Designing an antibody Fv against ribosomal protein uS17

A glutamate on a surface loop sits at the heart of this site on the target, small ribosomal subunit protein uS17 from Mycoplasmatota. All structures and binding outcomes here are computed predictions, not laboratory measurements.

Target sequence: MKRNQRKQLIGTVVSTKNAKTATVKVTSRFKHPLYHKSVIRHKKYHVHNFGELVANDGDRVQIIETRPLSALKRWRIVKIIERAK

Starting antibody: VH: QVQLVQSGAEVKKPGASVKVSCKASGYTFTNLLMHWVRQAPGQGLEWMGRINPNKGETKYAPRLQDRVTMTRDTSTSTVYMELSSLRSEDTAVYYCARFGGYLEPTSYWGQGTTVTVSS VL: DVVMTQSPLSLPVTLGQPASISCKSSQSLVNLLGINSLNWFQQRPGQSPRRLIYEASNRVSGVPDRFSGSGSGTDFTLKISRVEAEDVGVYYCMQDLDLPYTFGQGTRLEIK

Predicted starting complex, target first:
Amino acid sequence: MKRNQRKQLIGTVVSTKNAKTATVKVTSRFKHPLYHKSVIRHKKYHVHNFGELVANDGDRVQIIETRPLSALKRWRIVKIIERAK
Amino acid sequence: QVQLVQSGAEVKKPGASVKVSCKASGYTFTNLLMHWVRQAPGQGLEWMGRINPNKGETKYAPRLQDRVTMTRDTSTSTVYMELSSLRSEDTAVYYCARFGGYLEPTSYWGQGTTVTVSS
Amino acid sequence: DVVMTQSPLSLPVTLGQPASISCKSSQSLVNLLGINSLNWFQQRPGQSPRRLIYEASNRVSGVPDRFSGSGSGTDFTLKISRVEAEDVGVYYCMQDLDLPYTFGQGTRLEIK
């Protein structure tokens, strides 16, 4: 059985309130089919912030989809791309 | 190559303080937690605490929280551990350690700093 | 605090023979990702510790394949398939699920 590639996304940390979780905002842009204007779309991911990589509010991070513990999909921070200024 | 180089051995009297340094090289200093672990003679390992070198945030073992202070200097890539009100049971080798993350699981430890507390 | 209990504490082994070290935790080490937060460290005489195994069963790069970790939840095992002279030292399990991080008491492996 071939292992499927896990999805990877890049986003900005917008909350680290919980000790072991972060909220990461991934922003995309698409052209609206009716108005012919660029539309910005944001999606927030709840990400487990474990281990020795410590993400802070405003950091630009790479996240990876992991196998769910149960039926829920889970995301994990794998890299700090850029620290917040 | 990752290196952690610690300051030299120290001899202290009870009631004094000690400050041990740990200079990091070979990786992005601010991306990974730095830990301190000590080992009394002939005994096992005891986790003392950790510091986030990016923001300076610390977490300490509850047994030591009132006496331990960890700081860092990002300009020199150096962390410091200070232990106050020393007692004879604080005699130990003190290690700094970077445990690594999911993609970098190799641990790196300093060479250890012997602190001897005697009257 | 999570209590880590190793057995045996002293392990004399004939060169070339297998060795097995048990580590039990006072609570499950499974994190929110379904991963066991259990590490094995080796400390050779006079040296700093080094990690051999992370996440209960994954070998760190450069660790010989005669070392293997297994177990889940609260019961974990480190095995050395054929003990070599360089394996002399003290072996520690460590949990990194909850603060404070805690180590087992250590298992001293010696060649008899």

HC and LC mark the antibody's heavy and light chains, each numbered sequentially; residues without a chain label belong to the target. Each variant is built on and compared with the template, the best design so far.

1. HC Leu33 touches Glu52 and Val54 and shares a backbone hydrogen bond with Glu52, while HC Asn54 hydrogen-bonds to Asn56 and touches Arg83. Would HC L33P+N54S make a stronger or weaker binder? Result: Far weaker, by prediction. No reliable binding arrangement emerges. Proline lacks a backbone NH and may break the Glu52 bond, though neither swap is tested alone.

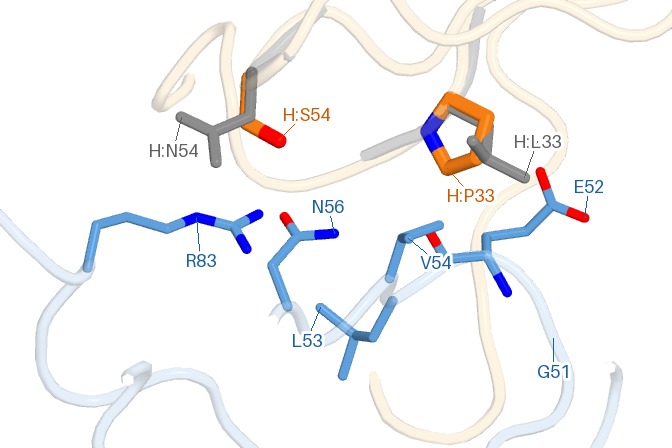
HC L33P+N54S laid onto the earlier pose near Glu52, Val54 and Asn56, with old side chains gray, new ones orange and target residues blue. In every panel, a dashed line is a polar contact in that particular model; some don't hold up in repeat predictions, and the text doesn't count them.

2. LC Leu32 contacts His48 and Arg74, and LC Glu55 forms a salt bridge with Arg76. Would LC L32V+E55P help or hurt the interaction? Result: Neither, really, in the model. The antibody shifts, the valine grazes Phe50 and Arg74, and the salt bridge disappears. A new backbone bond between HC Asn31 and Val54 may compensate.

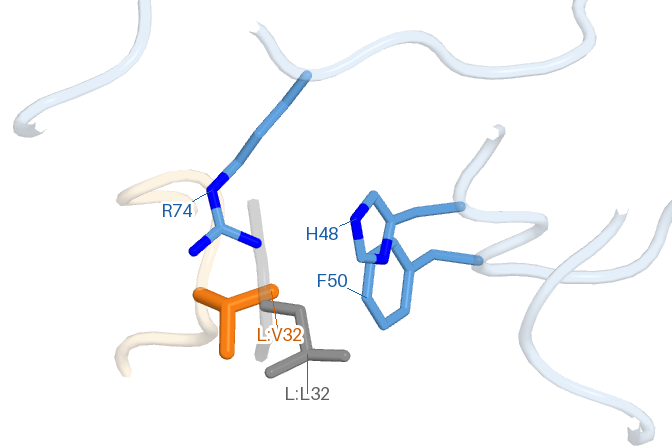
LC L32V beside His48, Phe50 and Arg74.

3. LC Leu97, in CDR-L3, just brushes Lys20. What would you anticipate from LC L97F? Result: A predicted improvement, and this becomes the template. The ring only skims Lys20 and Phe50, but LC Leu99 now rests against Phe50 and HC Asn31 gains a backbone hydrogen bond to Arg83, so the benefit may be indirect.

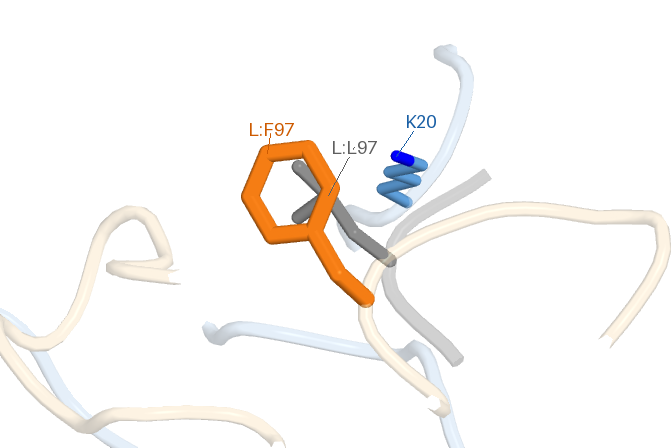
LC L97F beside Lys20.

4. HC Phe99, in CDR-H3, lies against Glu52. Is HC F99L worth synthesizing for tighter binding? Result: No, it is predicted to bind far worse. Leucine scarcely reaches Glu52, and HC Asn54 loses Asn56 and Arg83. The broad ring probably encloses the glutamate as a smaller side chain cannot.

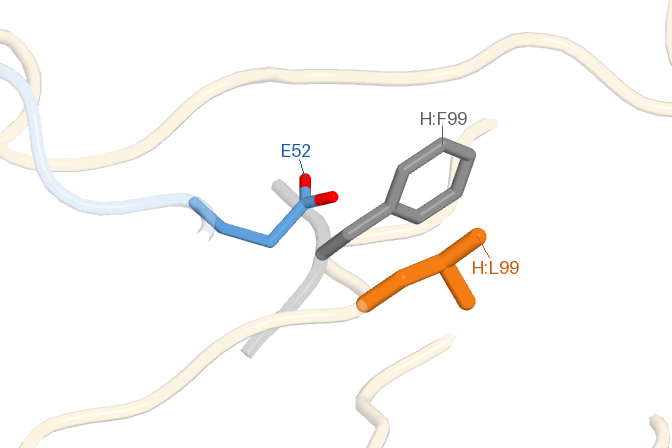
HC F99L beside Glu52.

5. LC Leu99 rests against Phe50. Would LC L99E bind more strongly or more weakly? Result: Neither; predicted binding is comparable. Glutamate keeps the contact, perhaps through the hydrocarbon part of its side chain.

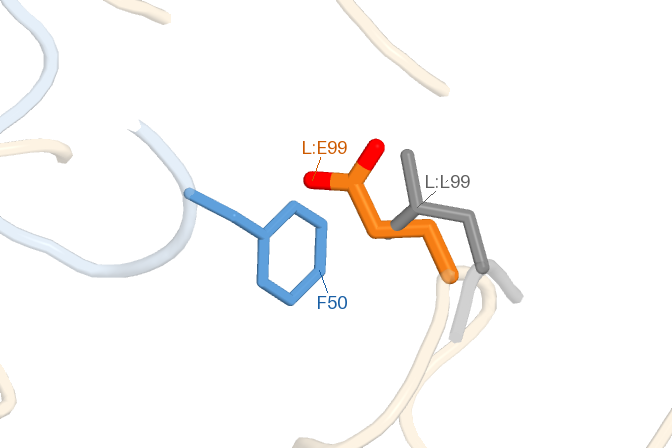
LC L99E beside Phe50.

6. HC Asn52 grazes Val54, Asn56 and Arg83, while HC Phe99 covers Glu52. Would HC N52Y+F99H help or hurt? Result: Hurt, badly, in the prediction. The model finds no dependable fit. Tyrosine may crowd CDR-H2, or the smaller, polar histidine may cover Glu52 poorly.

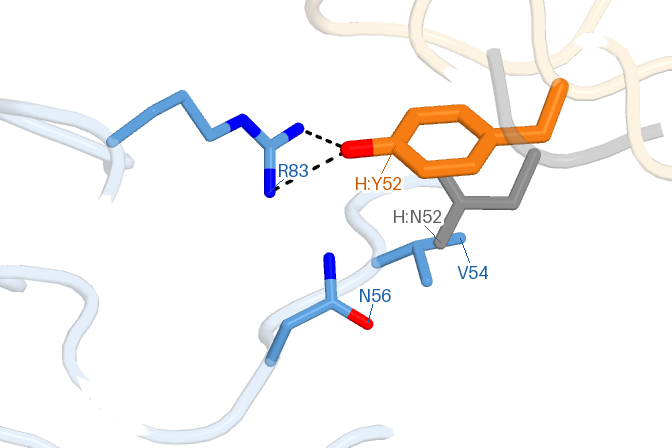
HC N52Y beside Val54, Asn56 and Arg83.

7. LC Phe97 skims Lys20 and Phe50, and LC Pro100 has no lasting target contact. What would you expect from LC F97L+P100T? Result: Essentially no computed change. Leucine brushes Phe50 and threonine stays clear. LC Leu99 gains Gly51 while HC Lys55 loses Asn56. The contacts do not explain why undoing the earlier swap costs so little here.

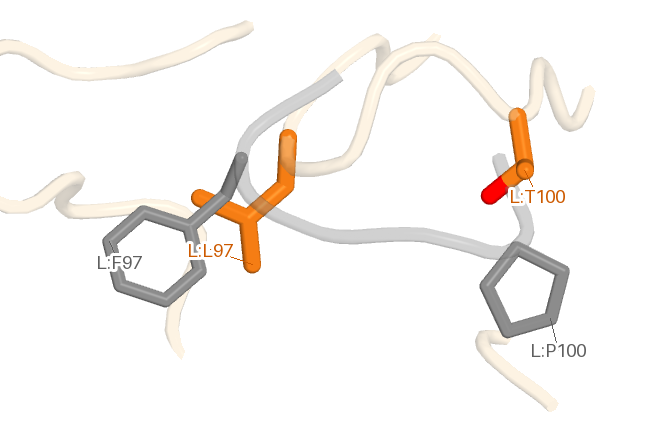
LC F97L+P100T, with no target residue near enough to draw.

8. HC Lys55 leans on Asn56, and LC Asn31 lightly meets His48. Is HC K55R + LC N31E worth making for tighter binding? Result: No, modelled binding is far worse. No trustworthy complex forms. The bulkier arginine or the added charge in CDR-L1 could be responsible.

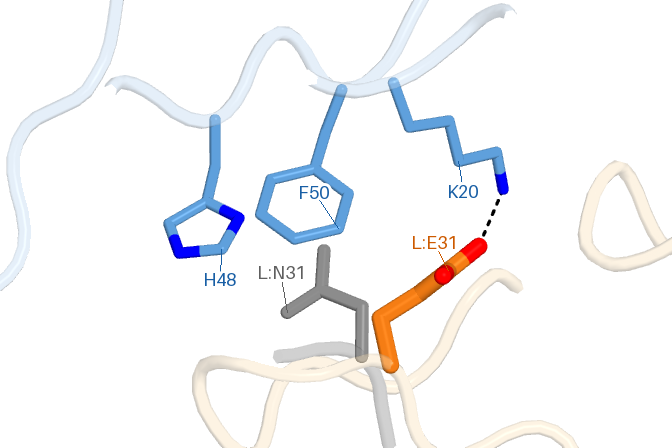
LC N31E beside Lys20, His48 and Phe50.

9. HC Asn54 engages Asn56 and Arg83, and HC Phe99 lies against Glu52. Would HC N54G+F99Y be a stronger or weaker binder? Result: Weaker, as computed. Tyrosine still covers Glu52, but glycine loses both partners. That loss is a plausible cause, although the added hydroxyl may also fit poorly.

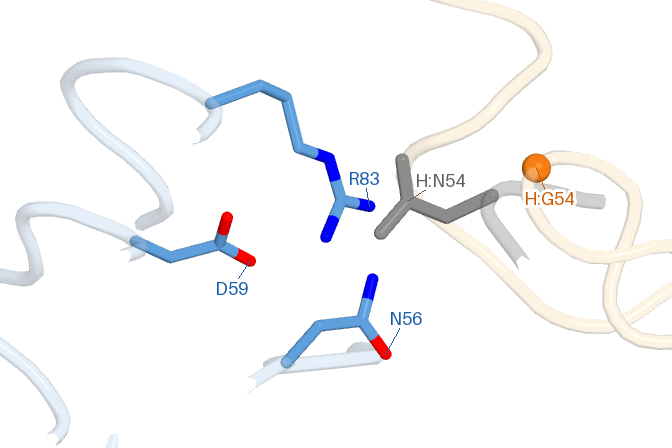
HC N54G beside Asn56, Asp59 and Arg83.

10. LC Tyr101 sits against Phe50 and hydrogen-bonds to Glu52. Would LC Y101L help or hurt? Result: Hurt, the model predicts. Both contacts vanish. Tyrosine seems suited to this spot because it offers a ring to the phenylalanine and a hydroxyl to the glutamate.

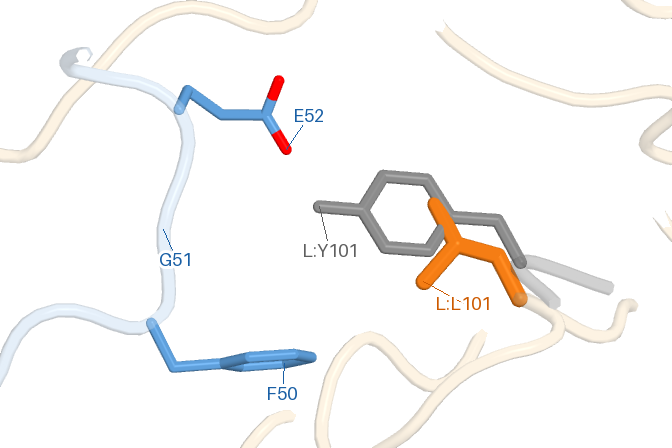
LC Y101L beside Phe50, Gly51 and Glu52.

11. HC Thr30 makes a backbone hydrogen bond to Arg83, and LC Phe97 skims Lys20 and Phe50. What would you anticipate from HC T30Y + LC F97W? Result: A decline in predicted binding. Tryptophan presses against Lys20 and adds a backbone bond to it, but tyrosine loses Arg83. The loss may outweigh the gain.

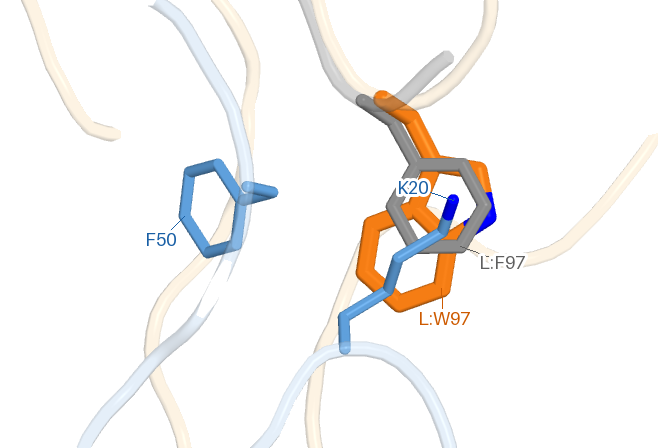
LC F97W beside Lys20 and Phe50, with the old binder laid onto the new pose.

12. HC Leu33 and HC His35, in CDR-H1, both touch and hydrogen-bond to Glu52. Is HC L33I+H35Y worth synthesizing? Result: No, expect far worse binding. The model cannot place the antibody with confidence. Tyrosine may be too long to replace histidine beside Glu52, though the isoleucine could contribute.

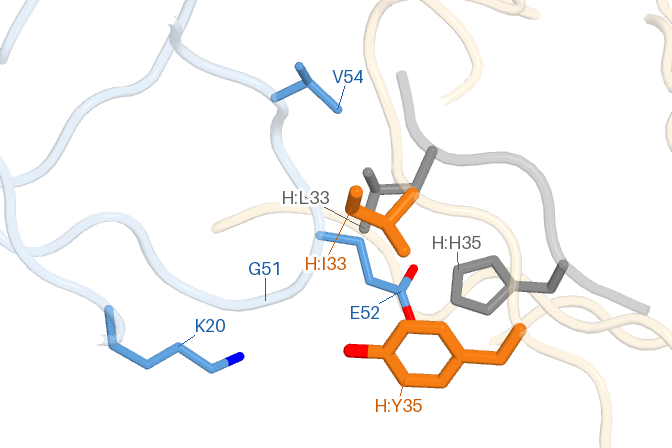
HC L33I+H35Y beside Lys20, Gly51, Glu52 and Val54.

13. HC Tyr102 lies across Arg76 and Val78, while LC Phe97 brushes Lys20 and Phe50. Would HC Y102E + LC F97L be stronger or weaker? Result: Weaker, by prediction. Glutamate touches Lys79 instead, leucine grazes Lys20, and LC Asp98 loses its salt bridge to Lys20. The Arg76 and Val78 patch may prefer a ring to a charge, but the two swaps' effects are entangled.

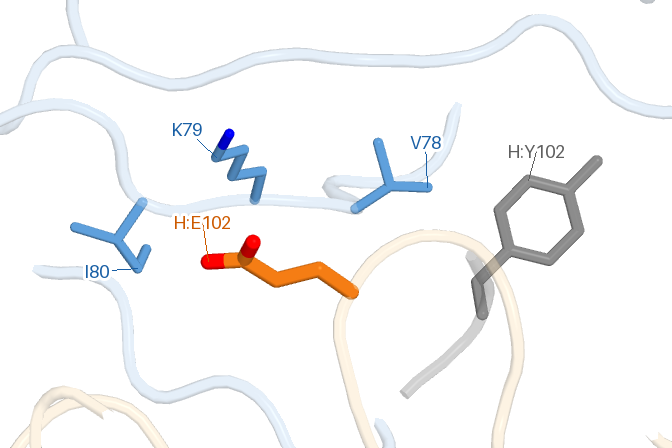
HC Y102E beside Val78, Lys79 and Ile80, with the old binder laid onto the new pose.

14. LC Leu33 nestles among His48, Thr66, Arg74 and Arg76, and LC Phe97 skims Lys20 and Phe50. Would LC L33W+F97I help or hurt? Result: Hurt, greatly, in the model. Tryptophan trades Thr66 and Arg76 for Val47, isoleucine just reaches Lys20, and LC Leu99 leaves Phe50. The large indole may not fit where leucine does.

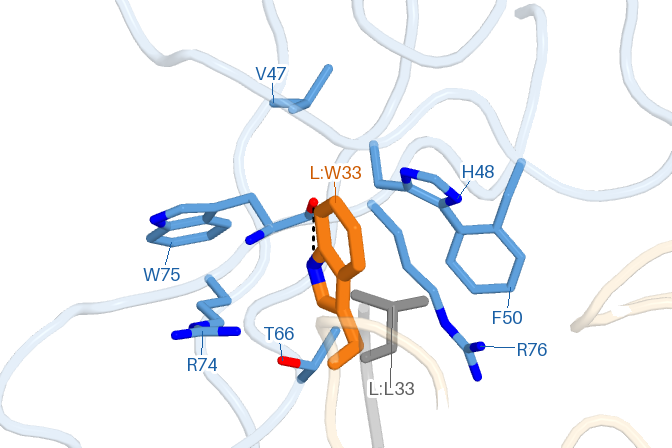
LC L33W beside Val47, His48, Thr66, Arg74 and Arg76.

15. HC Leu33 contacts Glu52 and Val54, while LC Leu32 only grazes Arg74 in this template. What would you anticipate from HC L33Y + LC L32E? Result: A computed improvement, and both swaps enter the template. Tyrosine preserves the old contacts, and glutamate touches and hydrogen-bonds to His48. HC Asn31 and HC Asn52 also engage Val54. A polar partner plausibly suits the histidine, though neither swap can take sole credit.

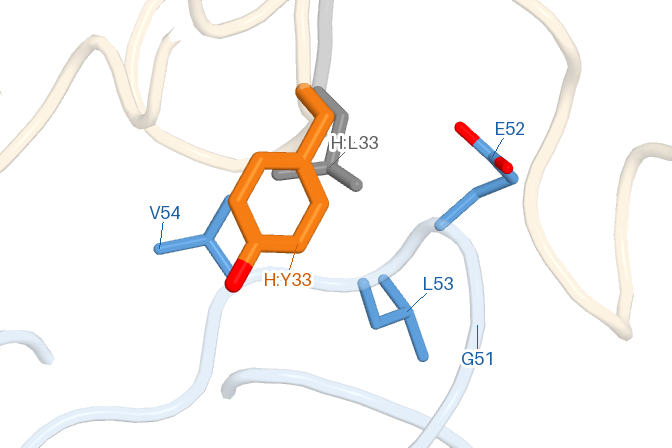
HC L33Y beside Glu52, Leu53 and Val54.

16. HC Tyr33 holds Glu52 and Val54, and HC Arg50 scarcely reaches Gly51. Is HC Y33V+R50E worth making for tighter binding? Result: Yes, it is predicted to bind better and becomes the template. Valine keeps the contacts, including the backbone bond, while glutamate stays off the target. HC Glu57 gains a hydrogen bond to Asn56 and HC Tyr102 reaches Ile64, although HC Asn31 and HC Asn52 release Val54. The swaps may let neighboring loops settle more favorably.

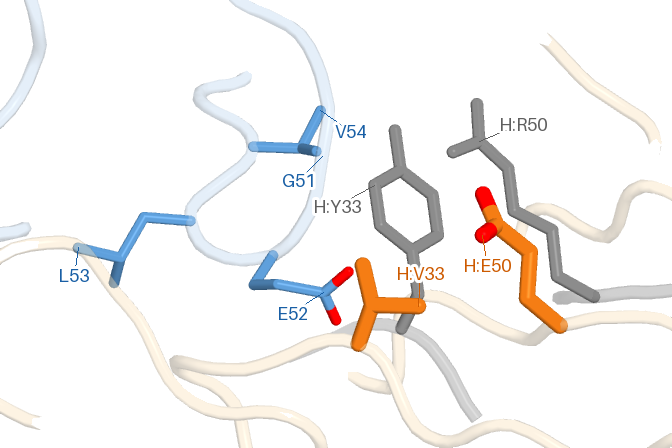
HC Y33V+R50E beside Gly51, Glu52 and Val54.

17. HC Thr30 makes a backbone hydrogen bond to Arg83. Would HC T30R be stronger or weaker? Result: Neither; modelled binding is comparable, and the template stays. The bond persists, probably because it does not require threonine's side chain, and HC Asn31 adds a hydrogen bond to Arg83 without evident benefit.

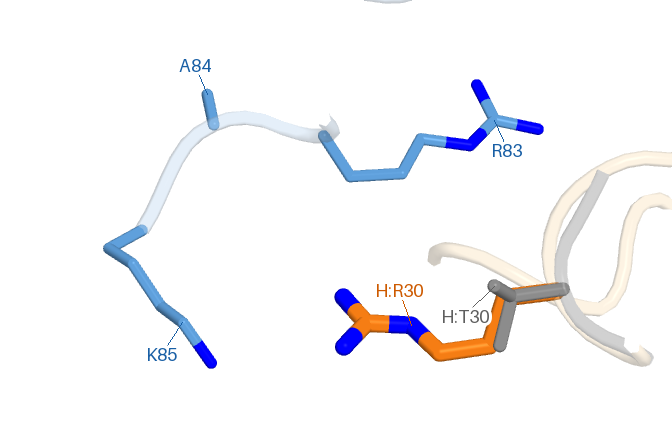
HC T30R beside Arg83, Ala84 and Lys85.

The best design is variant 16, carrying HC L33V+R50E and LC L32E+L97F relative to the start. It is predicted to bind far better than the starting antibody, with moderate confidence in the modelled interface.

Final antibody: VH: QVQLVQSGAEVKKPGASVKVSCKASGYTFTNLVMHWVRQAPGQGLEWMGEINPNKGETKYAPRLQDRVTMTRDTSTSTVYMELSSLRSEDTAVYYCARFGGYLEPTSYWGQGTTVTVSS VL: DVVMTQSPLSLPVTLGQPASISCKSSQSLVNELGINSLNWFQQRPGQSPRRLIYEASNRVSGVPDRFSGSGSGTDFTLKISRVEAEDVGVYYCMQDFDLPYTFGQGTRLEIK

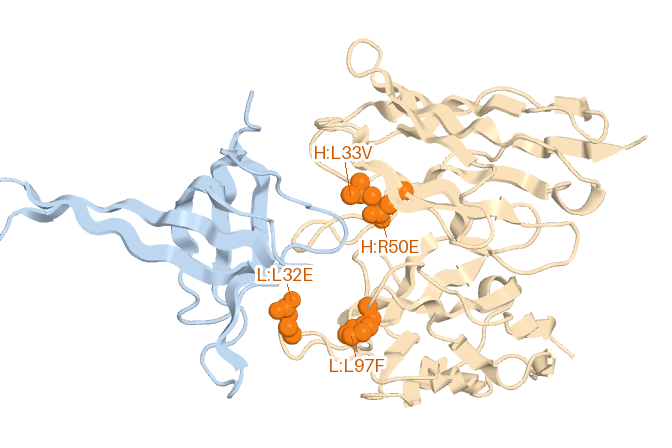
The final complex, with the target pale blue, the binder pale orange and side chains that differ from the start as orange spheres.

What does this target want from a binder? The predictions favor surrounding Glu52 with a phenylalanine at HC 99, hydrogen bonds from HC His35 and LC Tyr101, and a backbone bond from HC 33, where leucine, tyrosine and valine all serve. Around that core, they favor polar HC Asn54 toward Asn56, aromatic HC Tyr102 across Arg76 and Val78, and a medium-sized hydrophobic residue at LC 33. Phenylalanine at LC 97 helps as a single swap, whereas the glutamates at LC 32 and HC 50 are supported only as members of pairs.

The clearest things to avoid are leucines in place of the rings at HC 99 and LC 101. Paired swaps also caution against proline at HC 33, shortening HC Asn54, glutamate at HC 102, and larger rings at HC 35 or LC 33. HC 30 accepts arginine and LC 99 accepts glutamate, but neither brings a predicted gain.